A tryptophan lies on a strand of the heme-degrading monooxygenase HmoA from Pseudomonadota, just beyond a pair of acidic residues. That strand and a nearby helical surface, also rich in acids, formed the site for a 93-residue minibinder. All structures and binding outcomes here were predicted by computer, and none was measured in an experiment.

Target sequence: MIATIWRFRVRPEMATEFARAYGPRGDWVHLFERAPGYAGTELLKLHGEPATWLTIDRWQSEAHYAHAKASLADEYAALDRRCEAYTYDETWLGLHTVID

Starting binder: MSKFEMFLRELREALRELEATEEPTEESLSEALSRIRRIFRRYAAPLGLADAYFAARDANGLLAMDLSDEEKKEYIIEFLESAIEEVEEAARQ

Modelled complex:
């Protein structure tokens, strides 16, 4: 199992929209659920830094993640463009092996 | 101006600005990568360059690497130079 982690700086006026889109019943989860090997998303908010949020997306394997990106590419990019206004910084924190 | 020409202009401008940054910091590198991501978001996916779009999205992982800020700057420069060549090639087809 692998995880990809993103850190966002969210515009204060857009926090409700961001949480709706990136949360466990949000637009990103609905998109990813269509791909084989998707294993869920966690949305985290940093204590003491109200603009800072993390997502942790889990996939069964790197191959499942690569296939999901290829098969969902157009919808992924379109959703990403719609969400651009919610944040002022987006940082990928890498691909991780989940240790059981 | 074609979408390919607009994409190339934005990439070259980002490259020129980054090359002019003499003392990169983590903050200035993060800003450069954010600009690059916005450029690719706007142009790469609509032009059908999905691999390039995802490469630019994943390039932010450079900030977490155990490299000096100068080494990170050079890596981003190389990424931009390679992307410009790829887009120029795509524009010819």
């Amino acid at each position: 199992m692998i995880a990809t982690i993103w850190r966002f700086r969210v515009r204060p006026e857009m926090a409700t929209e961001f949480a709706r889109a990136y949360g466990p019943r949000g637009d990103w989860v609905h998109l990813f659920e269509r791909a084989p090997g998707y294993a869920g998303t966690e949305l985290l908010k940093l204590h003491g830094e109200p603009a800072t949020w993390l997502t942790i997306d889990r996939w069964q394997s790197e191959a499942h993640y690569a296939h999901a990106k290829a098969s969902l590419a157009d919808e992924y990019a379109a959703l990403d463009r719609r969400c651009e206004a919610y944040t002022y910084d987006e940082t990928w924190l890498g691909l991780h092996t989940v240790i059981d | 101006m074609s979408k390919f020409e607009m994409f190339l202009r934005e990439l070259r401008e980002a490259l020129r600005e980054l090359e002019a940054t003499e003392e990169p910091t983590e903050e200035s590198l993060s800003e450069a990568l954010s600009r690059i991501r916005r450029i690719f978001r706007r142009y790469a996916a609509p032009l059908g360059l999905a691999d390039a779009y995802f490469a630019a999205r994943d390039a932010n992982g450079l900030l977490a690497m155990d490299l000096s800020d100068e080494e990170k700057k050079e890596y981003i420069i190389e990424f931009l130079e390679s992307a410009i060549e790829e887009v120029e090639e795509a524009a010819r087809q």

Mutations were always in the binder, and each variant was compared with the parent sequence, the best design up to that point.

## Variant 1: positions 41 and 54

The mutations were R to Q at position 41 and F to I at position 54. On binder helix 2, R41 formed salt bridges with the target's D80, E84 and E90. On helix 3, F54 rested against target K69, A73 and Y76. Predicted binding was greatly reduced, and no reliable complex emerged. Neither mutation could be blamed alone.

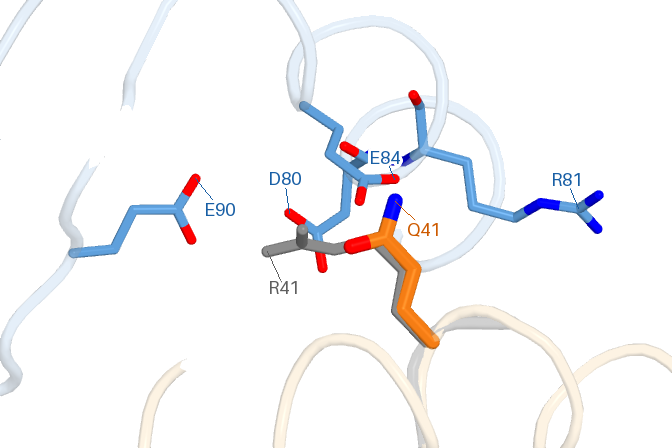
R to Q at position 41, overlaid on the parent's pose, with the old side chain gray, the new one orange and target D80, R81, E84 and E90 blue. Throughout, dashed lines are the polar contacts of just the one model drawn; only those that persist from model to model count as bonds in the text.

## Variant 2: positions 41 and 54

R to H at position 41 and F to W at position 54 replaced the same acid-pairing arginine and the ring beside target Y76. Predicted affinity fell sharply. Tryptophan may have been too bulky, but without a dependable pose the cause remained open.

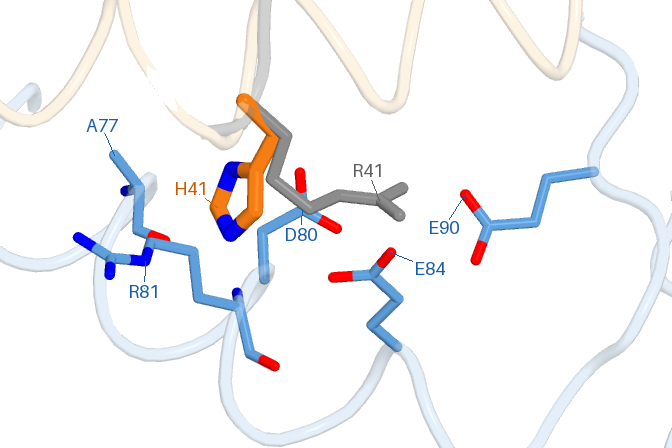
R to H at position 41, overlaid on the parent's pose near target D80, R81, E84 and E90.

## Variant 3: position 58

D to E at position 58 lengthened a helix 3 acid that paired with target K69 and touched W92. The modelled interface improved greatly, and this became the parent sequence. E58 kept both contacts and added a hydrogen bond to target Y65. Elsewhere, binder R57 gained a salt bridge to target E90, while binder S30 lost its hydrogen bond to D89. The extra methylene probably let the carboxylate reach its partners more comfortably.

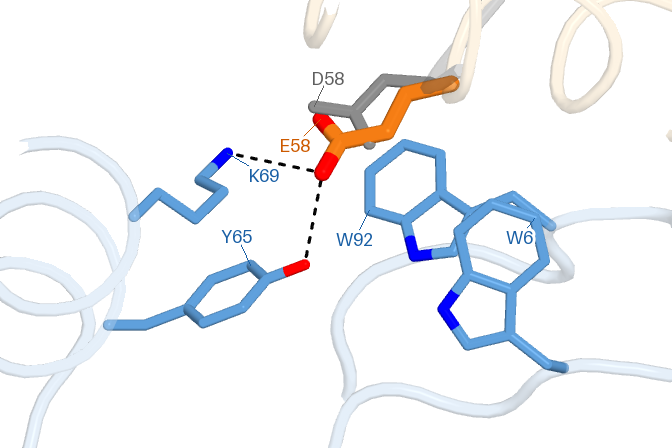
D to E at position 58, with target Y65, K69 and W92.

## Variant 4: positions 34 and 57

S to D at position 34 came with R to F at position 57. S34, on helix 2, grazed target D89. R57, on helix 3, lay against target W6 and Y76, hydrogen-bonded to Y76 and paired with D80 and E90. The variant was predicted to bind far more weakly and could not be placed with confidence. Adding an acid and removing a base may both have suited this acidic surface poorly.

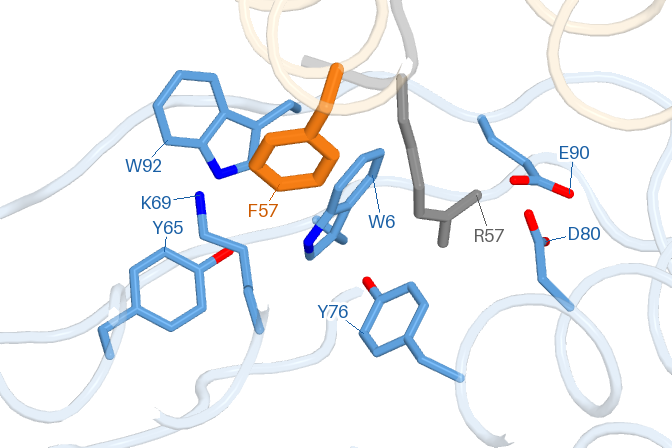
R to F at position 57, overlaid on the parent's pose near target W6, Y76, D80 and E90.

## Variant 5: position 53

Y to V at position 53 removed a helix 3 ring that contacted target Y76, A77 and D80 and hydrogen-bonded to D80. The mutation was predicted to be very harmful. Valine reached only A77, and neighboring contacts shifted, with binder F54 losing target A73. The tyrosine's broad surface and hydrogen bond were probably both missed.

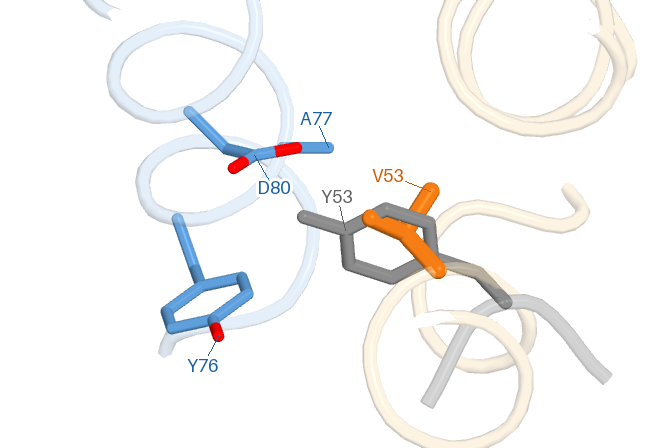
Y to V at position 53, with target Y76, A77 and D80.

## Variant 6: positions 41 and 60

R to H at position 41 was paired with N to L at position 60. R41 engaged target D80, E84 and E90, while N60, on helix 3, touched target T91 and hydrogen-bonded to the backbone of E90 and W92. Predicted affinity fell steeply, leaving no trustworthy pose. A leucine side chain cannot hydrogen-bond to a strand, which may have contributed, although its effect was not isolated.

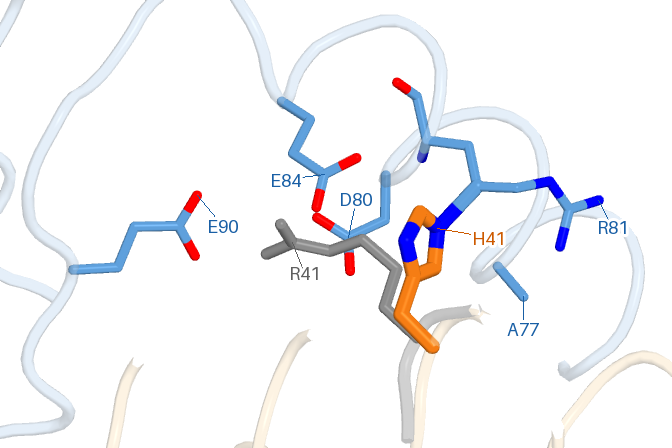
R to H at position 41, with target D80, R81, E84 and E90.

## Variant 7: positions 60 and 61

N to S at position 60 shortened the residue bonded to the target strand, and G to S at position 61 gave a side chain to a neighbor that only brushed target W92. Predicted binding improved, and both mutations were carried forward. S60 kept the T91 contact and the backbone bond to W92, and S61 settled against W92. Binder S30 regained its bond to target D89, while binder R57 lost its bond to Y76. Small polar residues may have fitted the strand better, but this variant could not divide the credit.

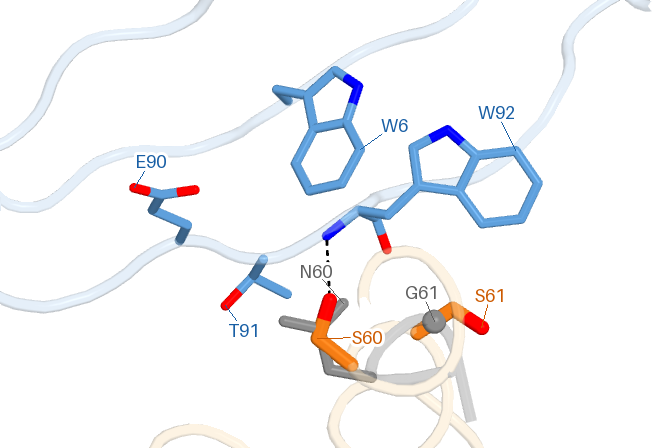
N to S at position 60 and G to S at position 61, with target E90, T91 and W92.

## Variant 8: positions 54 and 57

F to M at position 54 accompanied R to G at position 57. F54 had covered target K69, A73 and Y76, and R57 had spanned W6, Y76, D80 and E90. Together the mutations were predicted to be severely harmful. No convincing complex formed, plausibly because aromatic packing and charge pairing were removed at once.

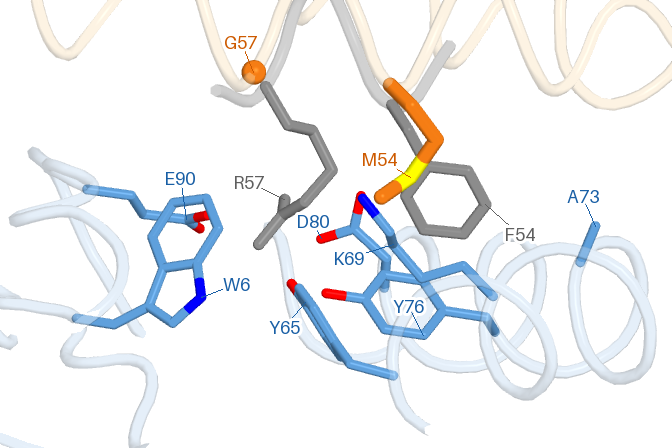
F to M at position 54 and R to G at position 57, overlaid on the parent's pose near target K69, A73, Y76, D80 and E90.

## Variant 9: position 53

Y to E at position 53 put an acid in place of the ring adjoining target Y76, A77 and D80. Predicted binding was much reduced, and the binder's placement became uncertain. Like valine, glutamate lacked the ring, and its charge probably also repelled D80.

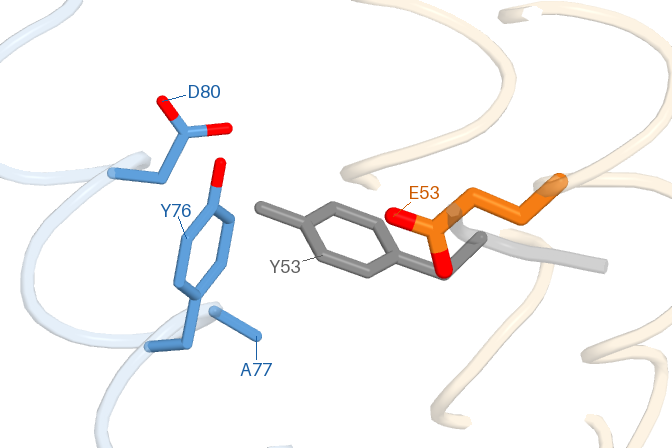
Y to E at position 53, with target Y76, A77 and D80.

## Variant 10: position 45

A to I at position 45 enlarged a helix 2 residue that scarcely reached target D74 and A77. Predicted affinity rose, and I45 joined the parent sequence. Isoleucine made fuller contact with both residues, apparently filling space that alanine had left open. Nearby contacts also rearranged, with binder R37 gaining a salt bridge to target D80 and binder R41 leaning onto A77.

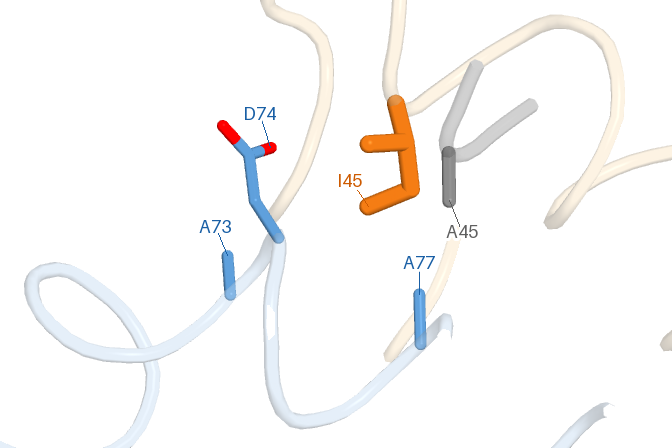
A to I at position 45, with target A73, D74 and A77.

## Variant 11: position 57

R to L at position 57 replaced the arginine that lay on target W6 and Y76 and made polar contacts with Y76, D80 and E90. The modelled interface deteriorated markedly. Leucine still touched both rings but lost the hydrogen bond and salt bridges, and binder R37 also lost its pairing with D80. Nonpolar contact alone seemed insufficient here.

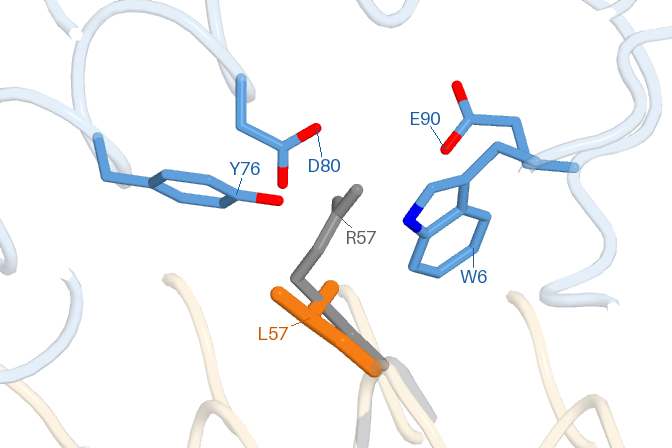
R to L at position 57, with target W6, Y76, D80 and E90.

## Variant 12: position 41

R to I at position 41 exchanged an arginine that now rested on target A77 and R81 and paired with D80 and E84. Predicted binding was essentially unchanged, and the parent sequence kept R41. Isoleucine fitted against A77, D80 and R81 with no salt bridge. In this background, packing apparently could stand in for charge, a reminder that a modelled salt bridge is not always needed.

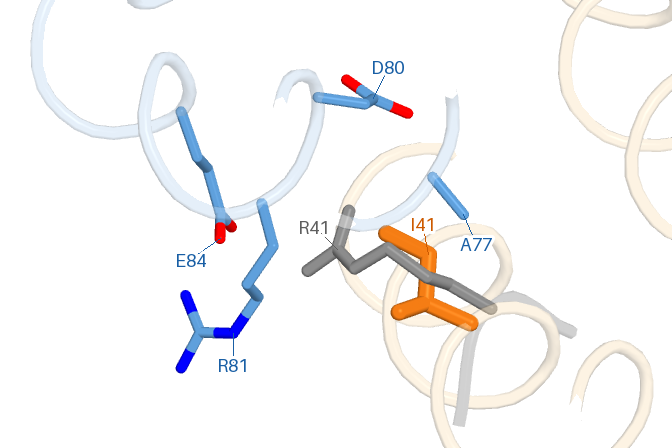
R to I at position 41, with target A77, D80, R81 and E84.

## Variant 13: position 57

R to Y at position 57 placed a polar ring where arginine met target W6, Y76, D80 and E90. This variant was predicted to bind much more weakly and had no well-defined pose. As with phenylalanine, glycine and leucine, the likely shortfall was the absence of a positive charge reaching the two acids.

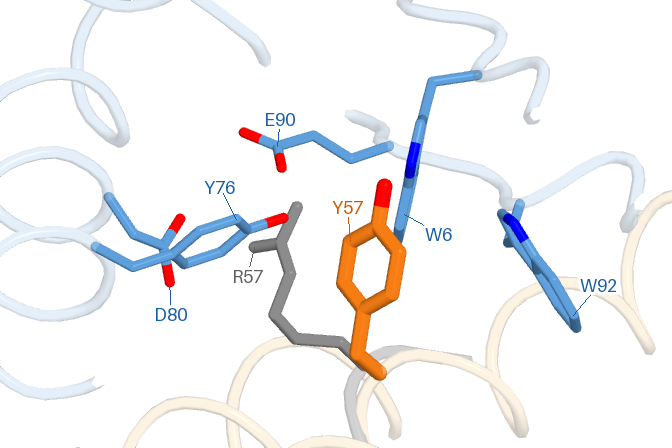
R to Y at position 57, overlaid on the parent's pose near target W6, Y76, D80 and E90.

## Variant 14: position 58

E to L at position 58 swapped out the acid that paired with target K69 and lay against W92. Predicted affinity fell a long way. Leucine retained the W92 contact but not the salt bridge. Taken with the aspartate comparison, this suggested that both charge and reach mattered.

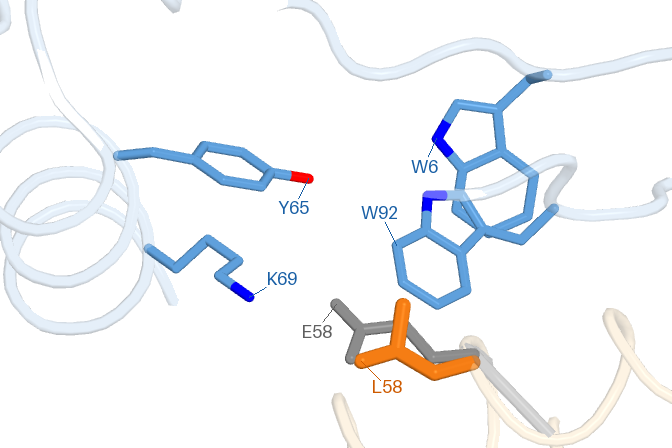
E to L at position 58, with target Y65, K69 and W92.

## Variant 15: position 37

R to K at position 37 altered a helix 2 residue bridging target D80 and E90. The mutation was predicted to be harmless, though it brought no clear gain and was not kept. Lysine preserved both salt bridges, so either long, positive side chain appeared adequate.

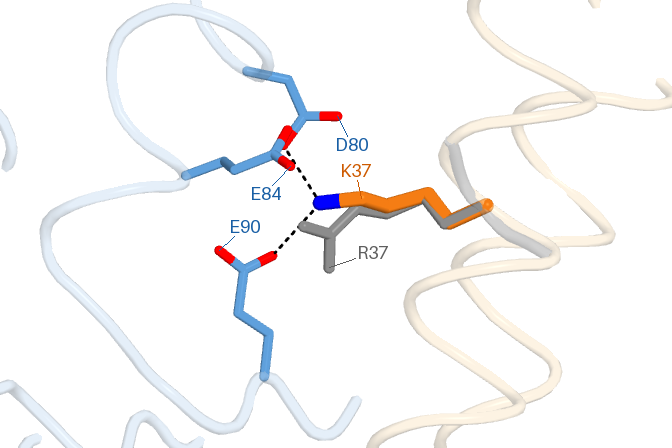
R to K at position 37, with target D80, E84 and E90.

## Variant 16: position 30

S to G at position 30 removed a helix 2 serine that hydrogen-bonded to target D89. Predicted binding stayed about the same, and S30 remained. Glycine made no consistent contact with the target, suggesting that the bond had added little, as is common where water can take over.

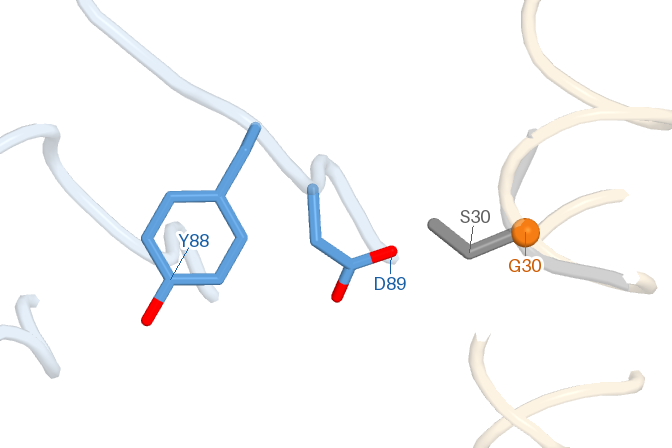
S to G at position 30, with target Y88 and D89.

## Variant 17: positions 50 and 60

A to V at position 50 was combined with S to N at position 60, both on helix 3. A50 skimmed target A73, and S60 now bonded to the backbone of target E90 and W92. Predicted binding was strongly reduced. Yet V50 contacted A73, and N60 kept the backbone bonds while touching T91. Binder R37 lost its bridge to target D80, which may reflect a shift caused by the larger side chains, but the contacts did not clearly explain so large a drop.

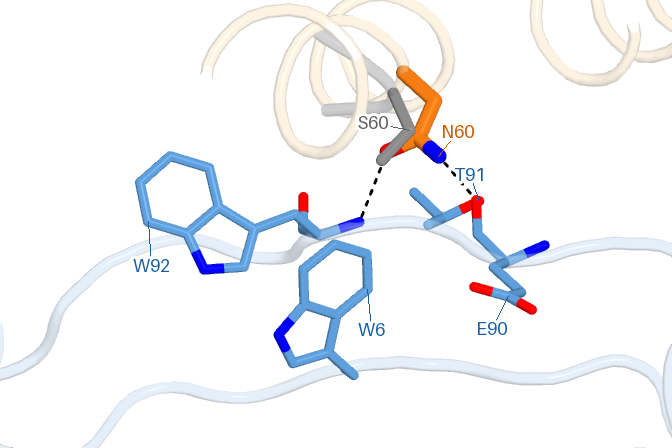
S to N at position 60, with target E90, T91 and W92.

## Variant 18: position 61

S to G at position 61 took away the side chain resting on target W92. Predicted affinity held roughly steady, and the parent sequence retained S61. Glycine only grazed T91 and W92. This suggested that the gain in variant 7 owed more to S60, although the background had since changed.

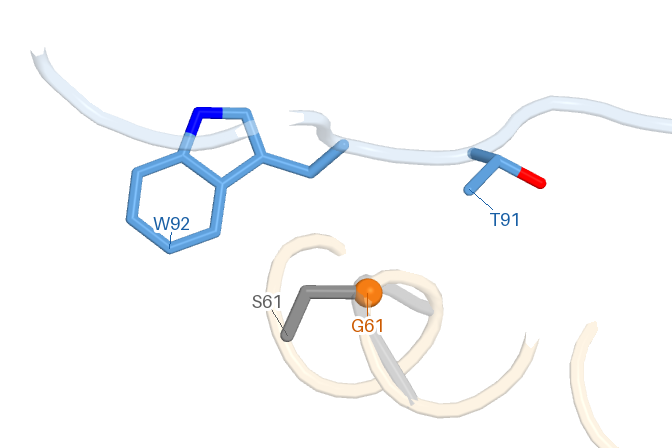
S to G at position 61, with target T91 and W92.

## The resulting design

The best design was variant 10, which had a confidently modelled interface and was predicted to bind far more tightly than the start. It carried A to I at position 45, D to E at position 58, N to S at position 60 and G to S at position 61.

Final binder: MSKFEMFLRELREALRELEATEEPTEESLSEALSRIRRIFRRYAIPLGLADAYFAAREASSLLAMDLSDEEKKEYIIEFLESAIEEVEEAARQ

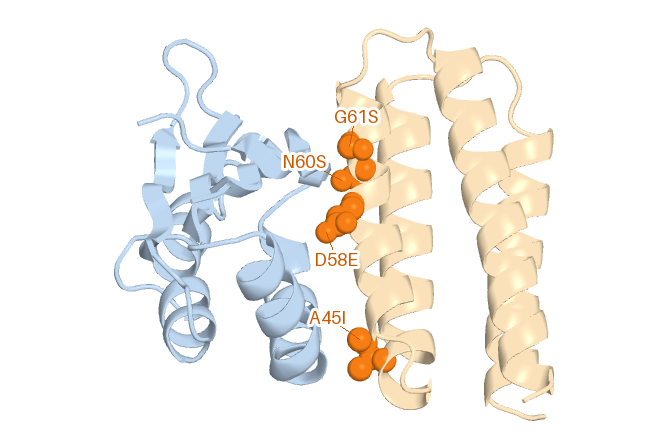
The whole final complex, with the target pale blue, the binder pale orange and the side chains that differ from the start as orange spheres.

## What this target wants

The predictions favored an interface carried by binder helix 3: tyrosine at 53 against target Y76, A77 and D80, arginine at 57 reaching target D80 and E90, and glutamate at 58 paired with target K69. They also favored a larger hydrophobic residue at binder position 45 and, probably, a small hydrogen-bonding one at 60 beside the target strand. Binder F54 covered the target's helical surface, but it was never mutated alone, so its importance remained uncertain.

Binder positions 30 and 61 tolerated glycine, 37 accepted lysine and 41 accepted isoleucine. The changes to avoid, according to the predictions, were losing the ring at 53 or placing an acid there, removing the positive charge at 57, and shortening or neutralizing the acid at 58.